# Reshaping a nanobody against a Nitrospinota cyclic nucleotide-binding protein

The target was a cyclic nucleotide-binding domain-containing protein from Nitrospinota, or possibly one domain of it: MSNAGPLCIGASVGSPFNMGISFMTPDEVLWLKPLLKQTRVFSVLTDSELEDFLNEMGIYDFKAGEVIIKQGEEADLFFVVYKGEVKVTVKRMFFKTVEMSHLKPGEIFGEMALLTYHNRTATLCAVKDTTCFVLFKSSFQYLVEKNPLFKNHVKAVVREREEELKKI

The binder began as this nanobody: QVQLVESGGGLVQPGGSLRLSCAASGSDGRGKRMGWYRQAPGEQRESVASMSSSGTASYADSVKGRFTISRDNAKNTVALQMNSLKPEDTAVYYCHAEYLERGIFRNYWGQGTQVTVSS

Numbering runs sequentially along each chain rather than following an antibody scheme. Every structure and outcome here was computed, and none was confirmed by experiment.

The site was mostly helical, mixing charged residues with a hydrophobic patch around target M112 and L165. In the binder's third loop, CDR3, F105 lay on that patch, while E98 formed salt bridges with target R40 and R161. CDR1 and CDR2 faced target E160, E163, E164 and K167, and the framework met target Q38, S43 and V44.

## Candidate 1: L100M and R102K

Swapping in L100M and R102K was predicted to impair binding. In CDR3, L100 had rested on target L165 and I168, and R102 on target M100. Both swaps preserved the general chemistry, but the complex could not be placed reliably, leaving the cause unclear. The starting design remained the running best.

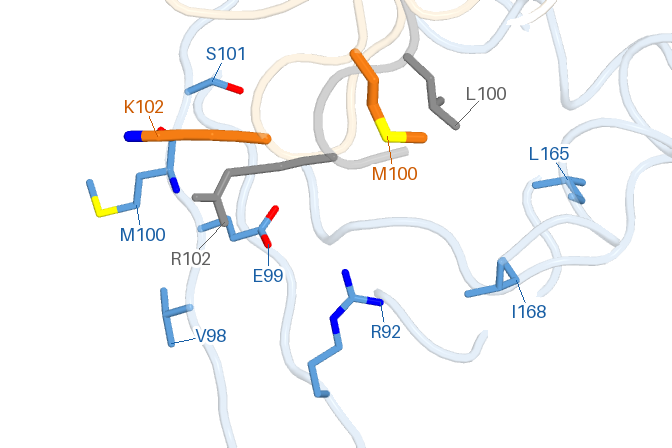
Binder L100M and R102K near target M100, L165 and I168, with old side chains gray, new ones orange and target residues blue. Each close-up shows one of several predicted models, with close polar atoms joined by dashes; the text goes by what most predictions agree on, which may be fewer bonds.

## Candidate 2: S58R, L100Y and F105E

Together, S58R, L100Y and F105E were predicted to impair binding. Binder S58 had only grazed target E160, whereas L100 and F105 both lay against target L165. No dependable pose emerged, though bringing a charged glutamate onto a hydrophobic patch was a plausible cost.

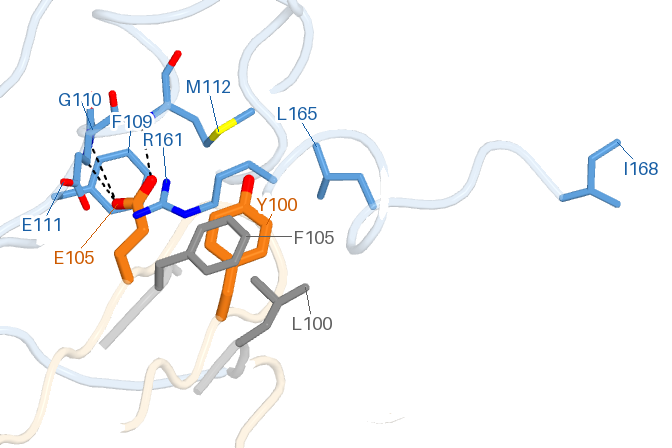
Binder F105E and L100Y beside target M112, R161, L165 and I168.

## Candidate 3: S53R, E98L and E101F

S53R, E98L and E101F were predicted to impair binding severely. Binder S53 had hydrogen-bonded to target E164, while E101 had no steady partner. The new geometry was uncertain, but leucine could not reproduce E98's salt bridges to target R40 and R161, which may have mattered.

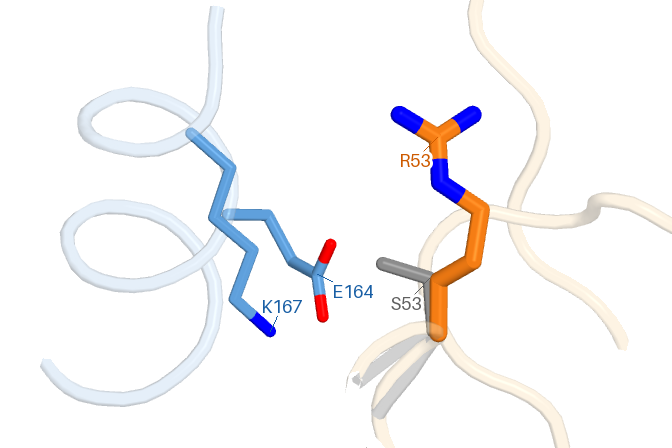
Binder S53R, overlaid on the earlier pose, near target E164 and K167.

## Candidate 4: R33K, R102L and R106K

The combination R33K, R102L and R106K was predicted to impair binding greatly. Binder R33 had paired with target E160 and E163, R106 had paired with target E107, and R102 had touched target M100. Lysine keeps arginine's charge but lacks its broad hydrogen-bonding head, a possible explanation that the unresolved pose could not confirm.

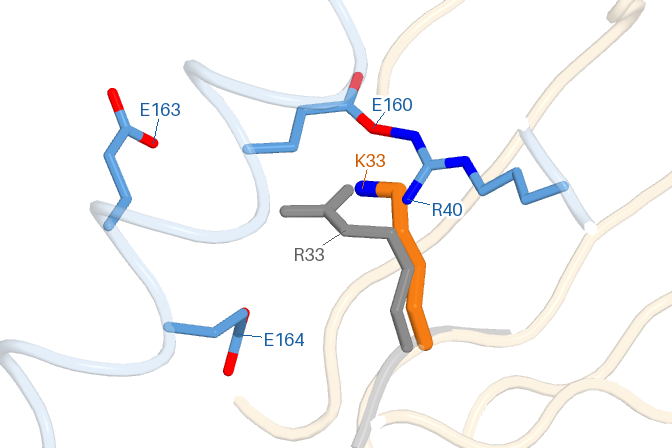
Binder R33K among target R40, E160, E163 and E164.

## Candidate 5: S52L, E98A and R106L

A large impairment of binding was predicted for S52L, E98A and R106L. The original side chains had made a hydrogen bond to target K167 and salt bridges to target R40, R161 and E107. Their nonpolar replacements could supply none of these, a likely cost, although the new arrangement was unclear.

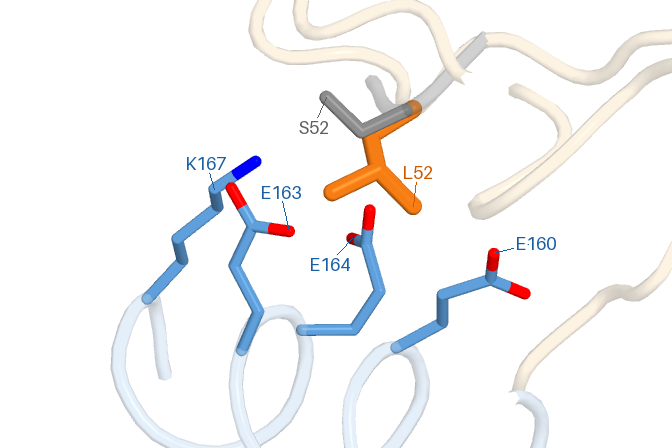
Binder S52L, overlaid on the earlier pose, near target E164 and K167.

## Candidate 6: R102P and F105M

R102P with F105M was predicted to impair binding. Binder R102 had leaned on target M100, and F105 on target M112, R161 and L165. Proline may have distorted CDR3, or methionine may have covered less surface than the ring. No trustworthy pose distinguished these possibilities.

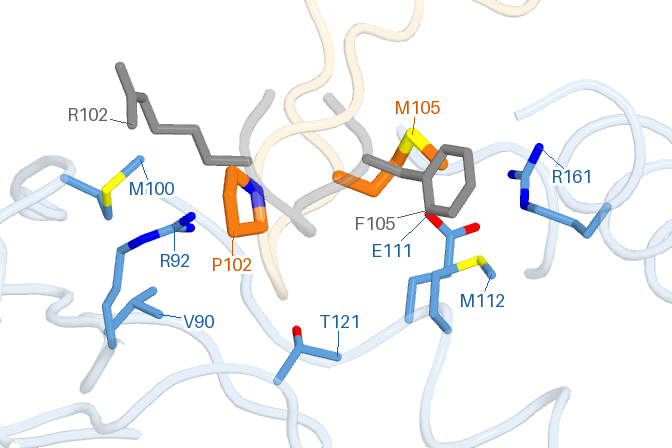
Binder R102P and F105M near target M100, M112 and R161.

## Candidate 7: R102F, F105D and N107E

Introducing R102F, F105D and N107E was predicted to impair binding sharply. These CDR3 positions had touched target M100, the hydrophobic patch and target R40, respectively. A small, charged aspartate seemed poorly suited to the patch, but the new contacts were uncertain and no swap was isolated.

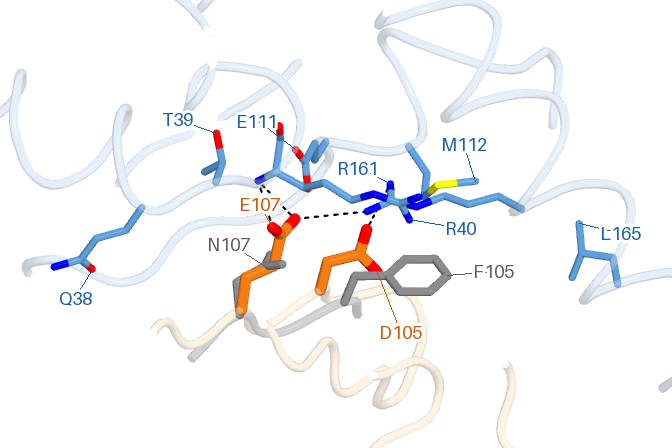
Binder N107E and F105D beside target R40, M112, R161 and L165.

## Candidate 8: S53W and R106H

S53W and R106H were predicted to impair binding substantially. Tryptophan removed the hydroxyl facing target E164, and histidine, shorter than arginine and usually neutral, would struggle to maintain the salt bridge to target E107. Without a reliable pose, either explanation remained tentative.

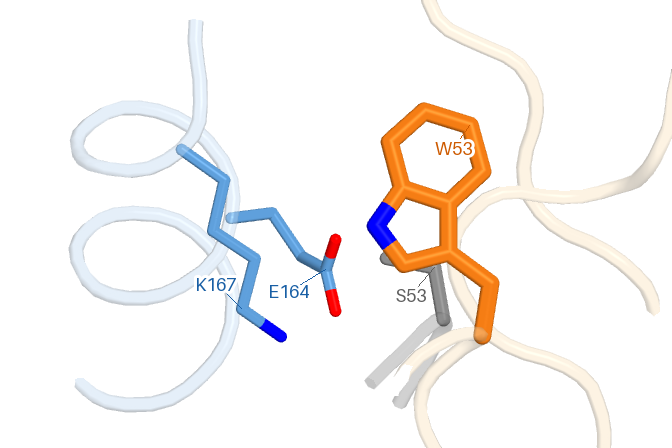
Binder S53W, overlaid on the earlier pose, near target E164 and K167.

## Candidate 9: G31A and S53L

G31A and S53L were predicted to improve binding, and both entered the running best. Neither A31 in CDR1 nor L53 in CDR2 touched the target steadily. Position 53 lost its hydrogen bonds to target E164, and binder Q44 lost its bond to target E49, while binder S58 gained one to target E160. These contacts did not readily explain the gain.

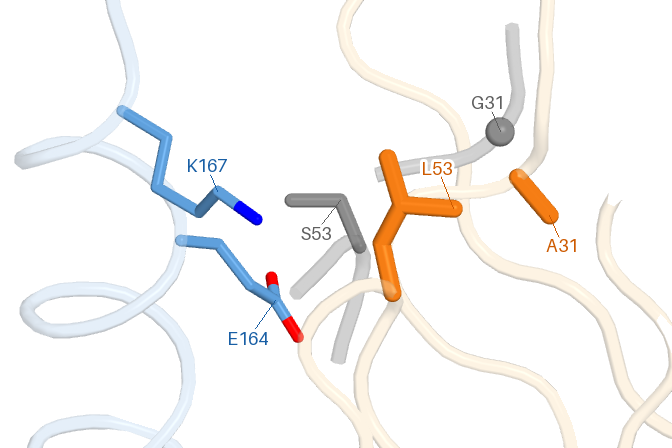
Binder S53L and G31A with target E164 and K167.

## Candidate 10: K32D, R33S and R106K

Against the new running best, K32D, R33S and R106K were predicted to impair binding greatly. Binder K32 had rested on target E164, R33 had paired with target E160, E163 and E164, and R106 with target E107. The pose was unresolved, but making CDR1 more negative beside an acidic helix probably hurt.

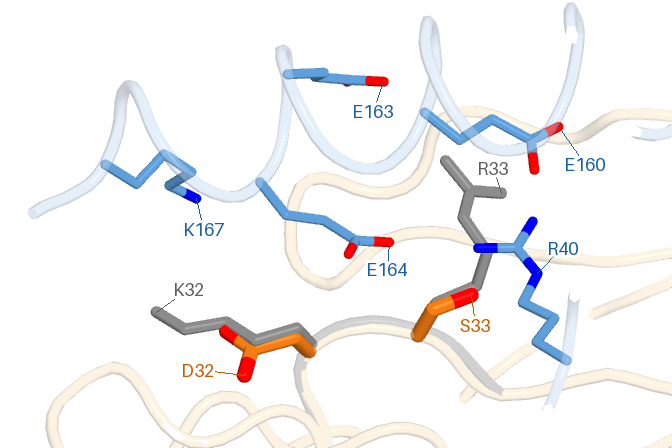
Binder R33S and K32D, overlaid on the earlier pose, near target E160, E163 and E164.

## Candidate 11: K32R and R33Y

Pairing K32R with R33Y was predicted to impair binding severely. Position 32 stayed positive, but tyrosine could not replace R33's salt bridges to the target's glutamates. Neighbouring charge may have been insufficient compensation, though the new contacts could not be established.

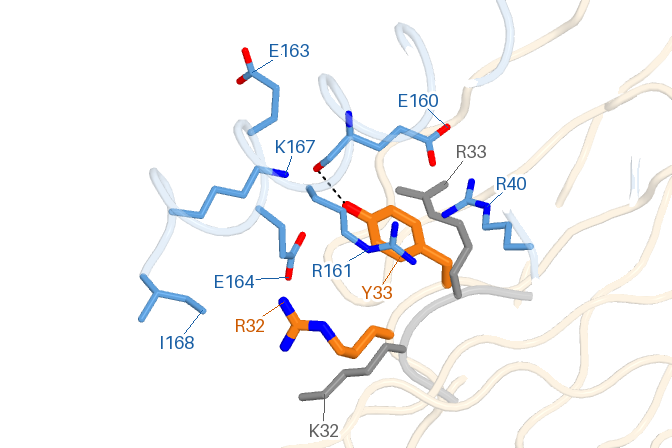
Binder R33Y and K32R beside target E160, E163 and E164.

## Candidate 12: S52T, T56S and F105Y

S52T, T56S and F105Y were predicted to impair binding. In CDR2, T52 gained contact with target E164, but position 56 lost its hydrogen bond to target E163. Binder Y105 kept contact with target R161 but not L165, perhaps because its hydroxyl suited the patch poorly. Elsewhere, packing against target E164, K167 and I168 was lost, while contacts with target E49 and T39 appeared.

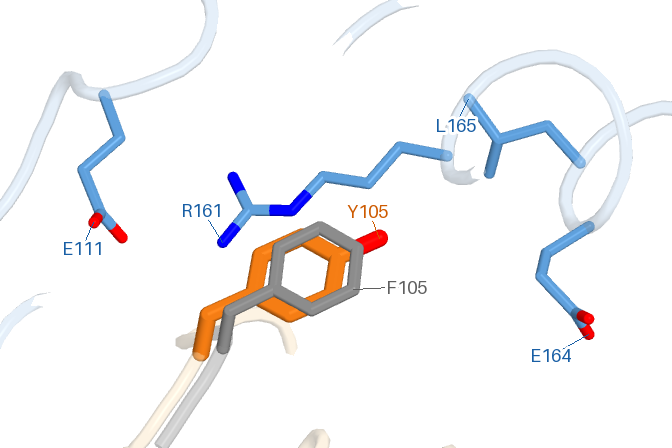
Binder F105Y near target E111, R161, E164 and L165.

## Candidate 13: S54A, H96N and I104L

Binding was predicted to be greatly impaired by S54A, H96N and I104L. Binder S54 had touched target K167, framework H96 had lain against target R40, and I104 against target F109. Altered side-chain shapes may have loosened these fits, but no dependable structure showed how.

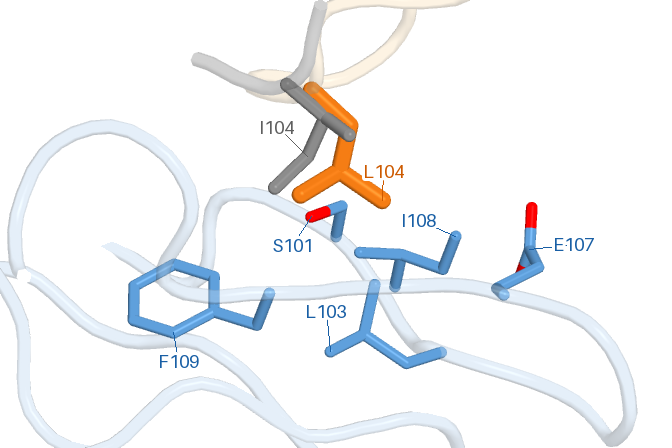
Binder I104L, overlaid on the earlier pose, near target L103 and F109.

## Candidate 14: R33W and S58E

R33W and S58E were predicted to impair binding sharply. Binder W33 lay against target E160 and E164 and hydrogen-bonded to the E160 backbone, but arginine's salt bridges were gone. Binder E58 paired with target R159 while placing negative charge beside target E160, formerly its hydrogen-bond partner. Poorer charge matching probably outweighed the new contacts.

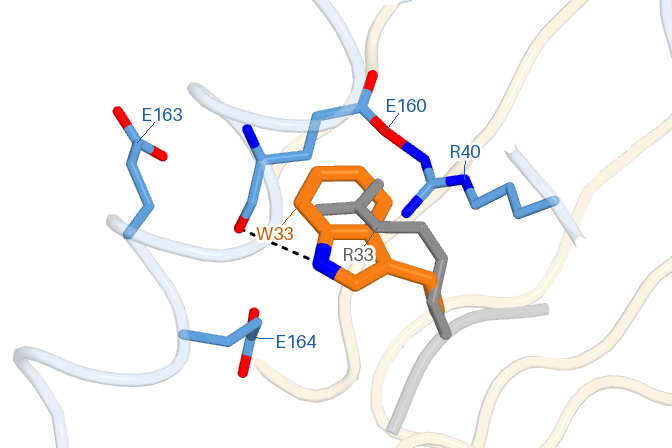
Binder R33W among target R40, E160, E163 and E164.

## Candidate 15: S58P and F105K

For S58P with F105K, the prediction was a large impairment of binding. Proline removed the serine that bonded to target E160, and lysine introduced positive charge where a ring had met target R161 and L165. Repulsion and poorer packing were plausible, although the pose was uncertain.

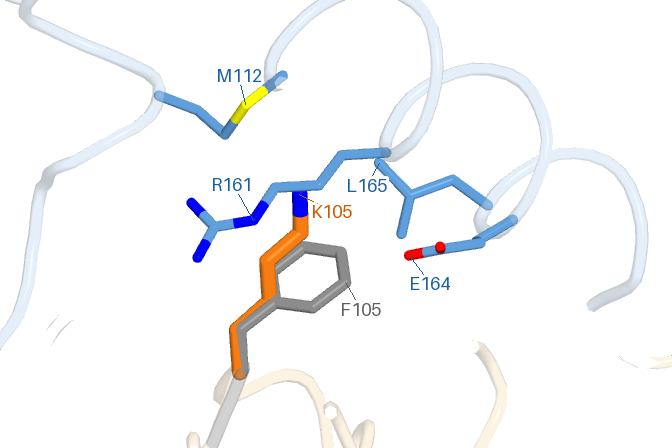
Binder F105K, overlaid on the earlier pose, near target M112, R161 and L165.

## Candidate 16: L53M and I104T

The swaps L53M and I104T were predicted to impair binding substantially. Binder L53 had no steady partner, whereas I104 had rested on target F109. That made the smaller, more polar threonine the likelier cause, though it was neither tried alone nor reliably placed.

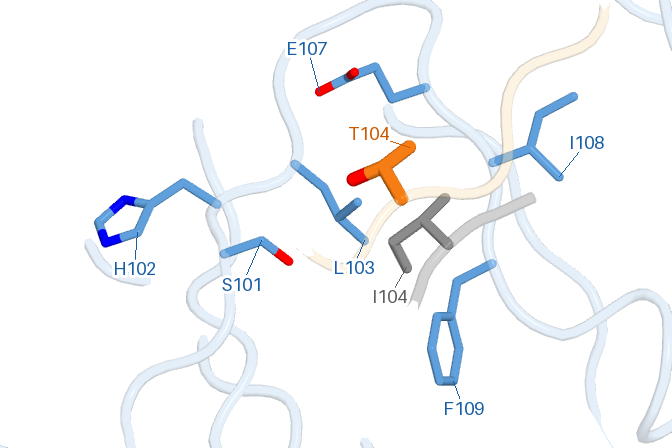
Binder I104T, overlaid on the earlier pose, near target L103 and F109.

## Candidate 17: F105L and N107L

F105L and N107L together were predicted to impair binding severely. One leucine replaced the flat ring against target R161 and L165, and the other replaced a polar amide beside target R40. The new contacts were unresolved, but hydrophobicity alone seemed insufficient for this pair of positions.

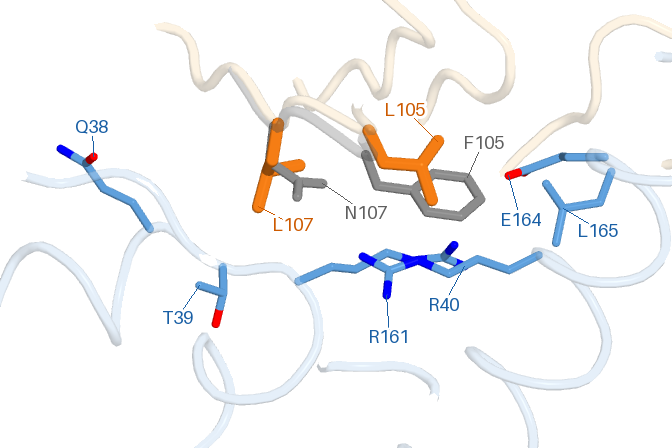
Binder F105L and N107L, overlaid on the earlier pose, near target R40, R161 and L165.

## Candidate 18: L53S, F105W and N107D

L53S, F105W and N107D were predicted to improve binding greatly, and all were kept. The restored S53 regained its hydrogen bonds to target E164. The larger ring of binder W105 reached target M112 and E164 as well as R161 and L165. Binder D107 touched target T39, hydrogen-bonded to the backbone of target R40 and formed a salt bridge with target R161.

These gains apparently outweighed D107's closeness to the like charge of target E111, along with lost contacts from binder R33, S58 and L100 to target E164, E160 and I168, respectively. No single swap could take the credit.

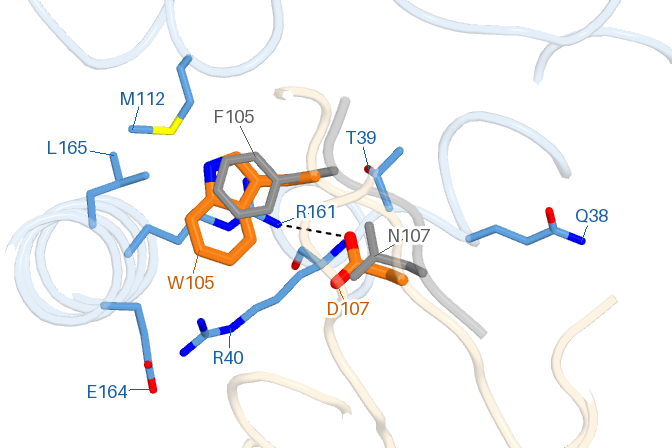
Binder F105W and N107D beside target T39, R40, M112, R161 and L165.

## The resulting design

Candidate 18 was the best overall. It carried G31A, F105W and N107D relative to the start and was predicted to bind far better.

Its sequence: QVQLVESGGGLVQPGGSLRLSCAASGSDGRAKRMGWYRQAPGEQRESVASMSSSGTASYADSVKGRFTISRDNAKNTVALQMNSLKPEDTAVYYCHAEYLERGIWRDYWGQGTQVTVSS

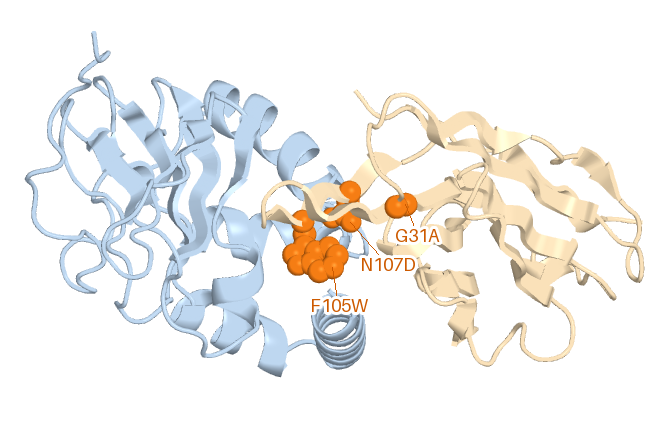
The whole final complex, with the target pale blue, the binder pale orange and side chains changed from the start as orange spheres.

## What this target wants from a binder

The predictions favored a broad aromatic side chain at binder position 105, with tryptophan covering target M112, R161 and L165, and isoleucine at 104 against target F109. They also favored acidic residues at 98 and 107 facing target R40 and R161, and arginines at 33 and 106 facing target E160 and E107.

Around these, binder S53 and S54 supplied hydrogen bonds to target E164 and K167, although candidate 9 improved without S53. Framework Y37, Q44 and W109 also met the target but were never varied.

The predictions disfavored designs with charged or nonaromatic residues at 105, without the acid at 98, or with either key arginine replaced, even by lysine. Because every candidate combined swaps, these preferences remain inferences about the individual positions.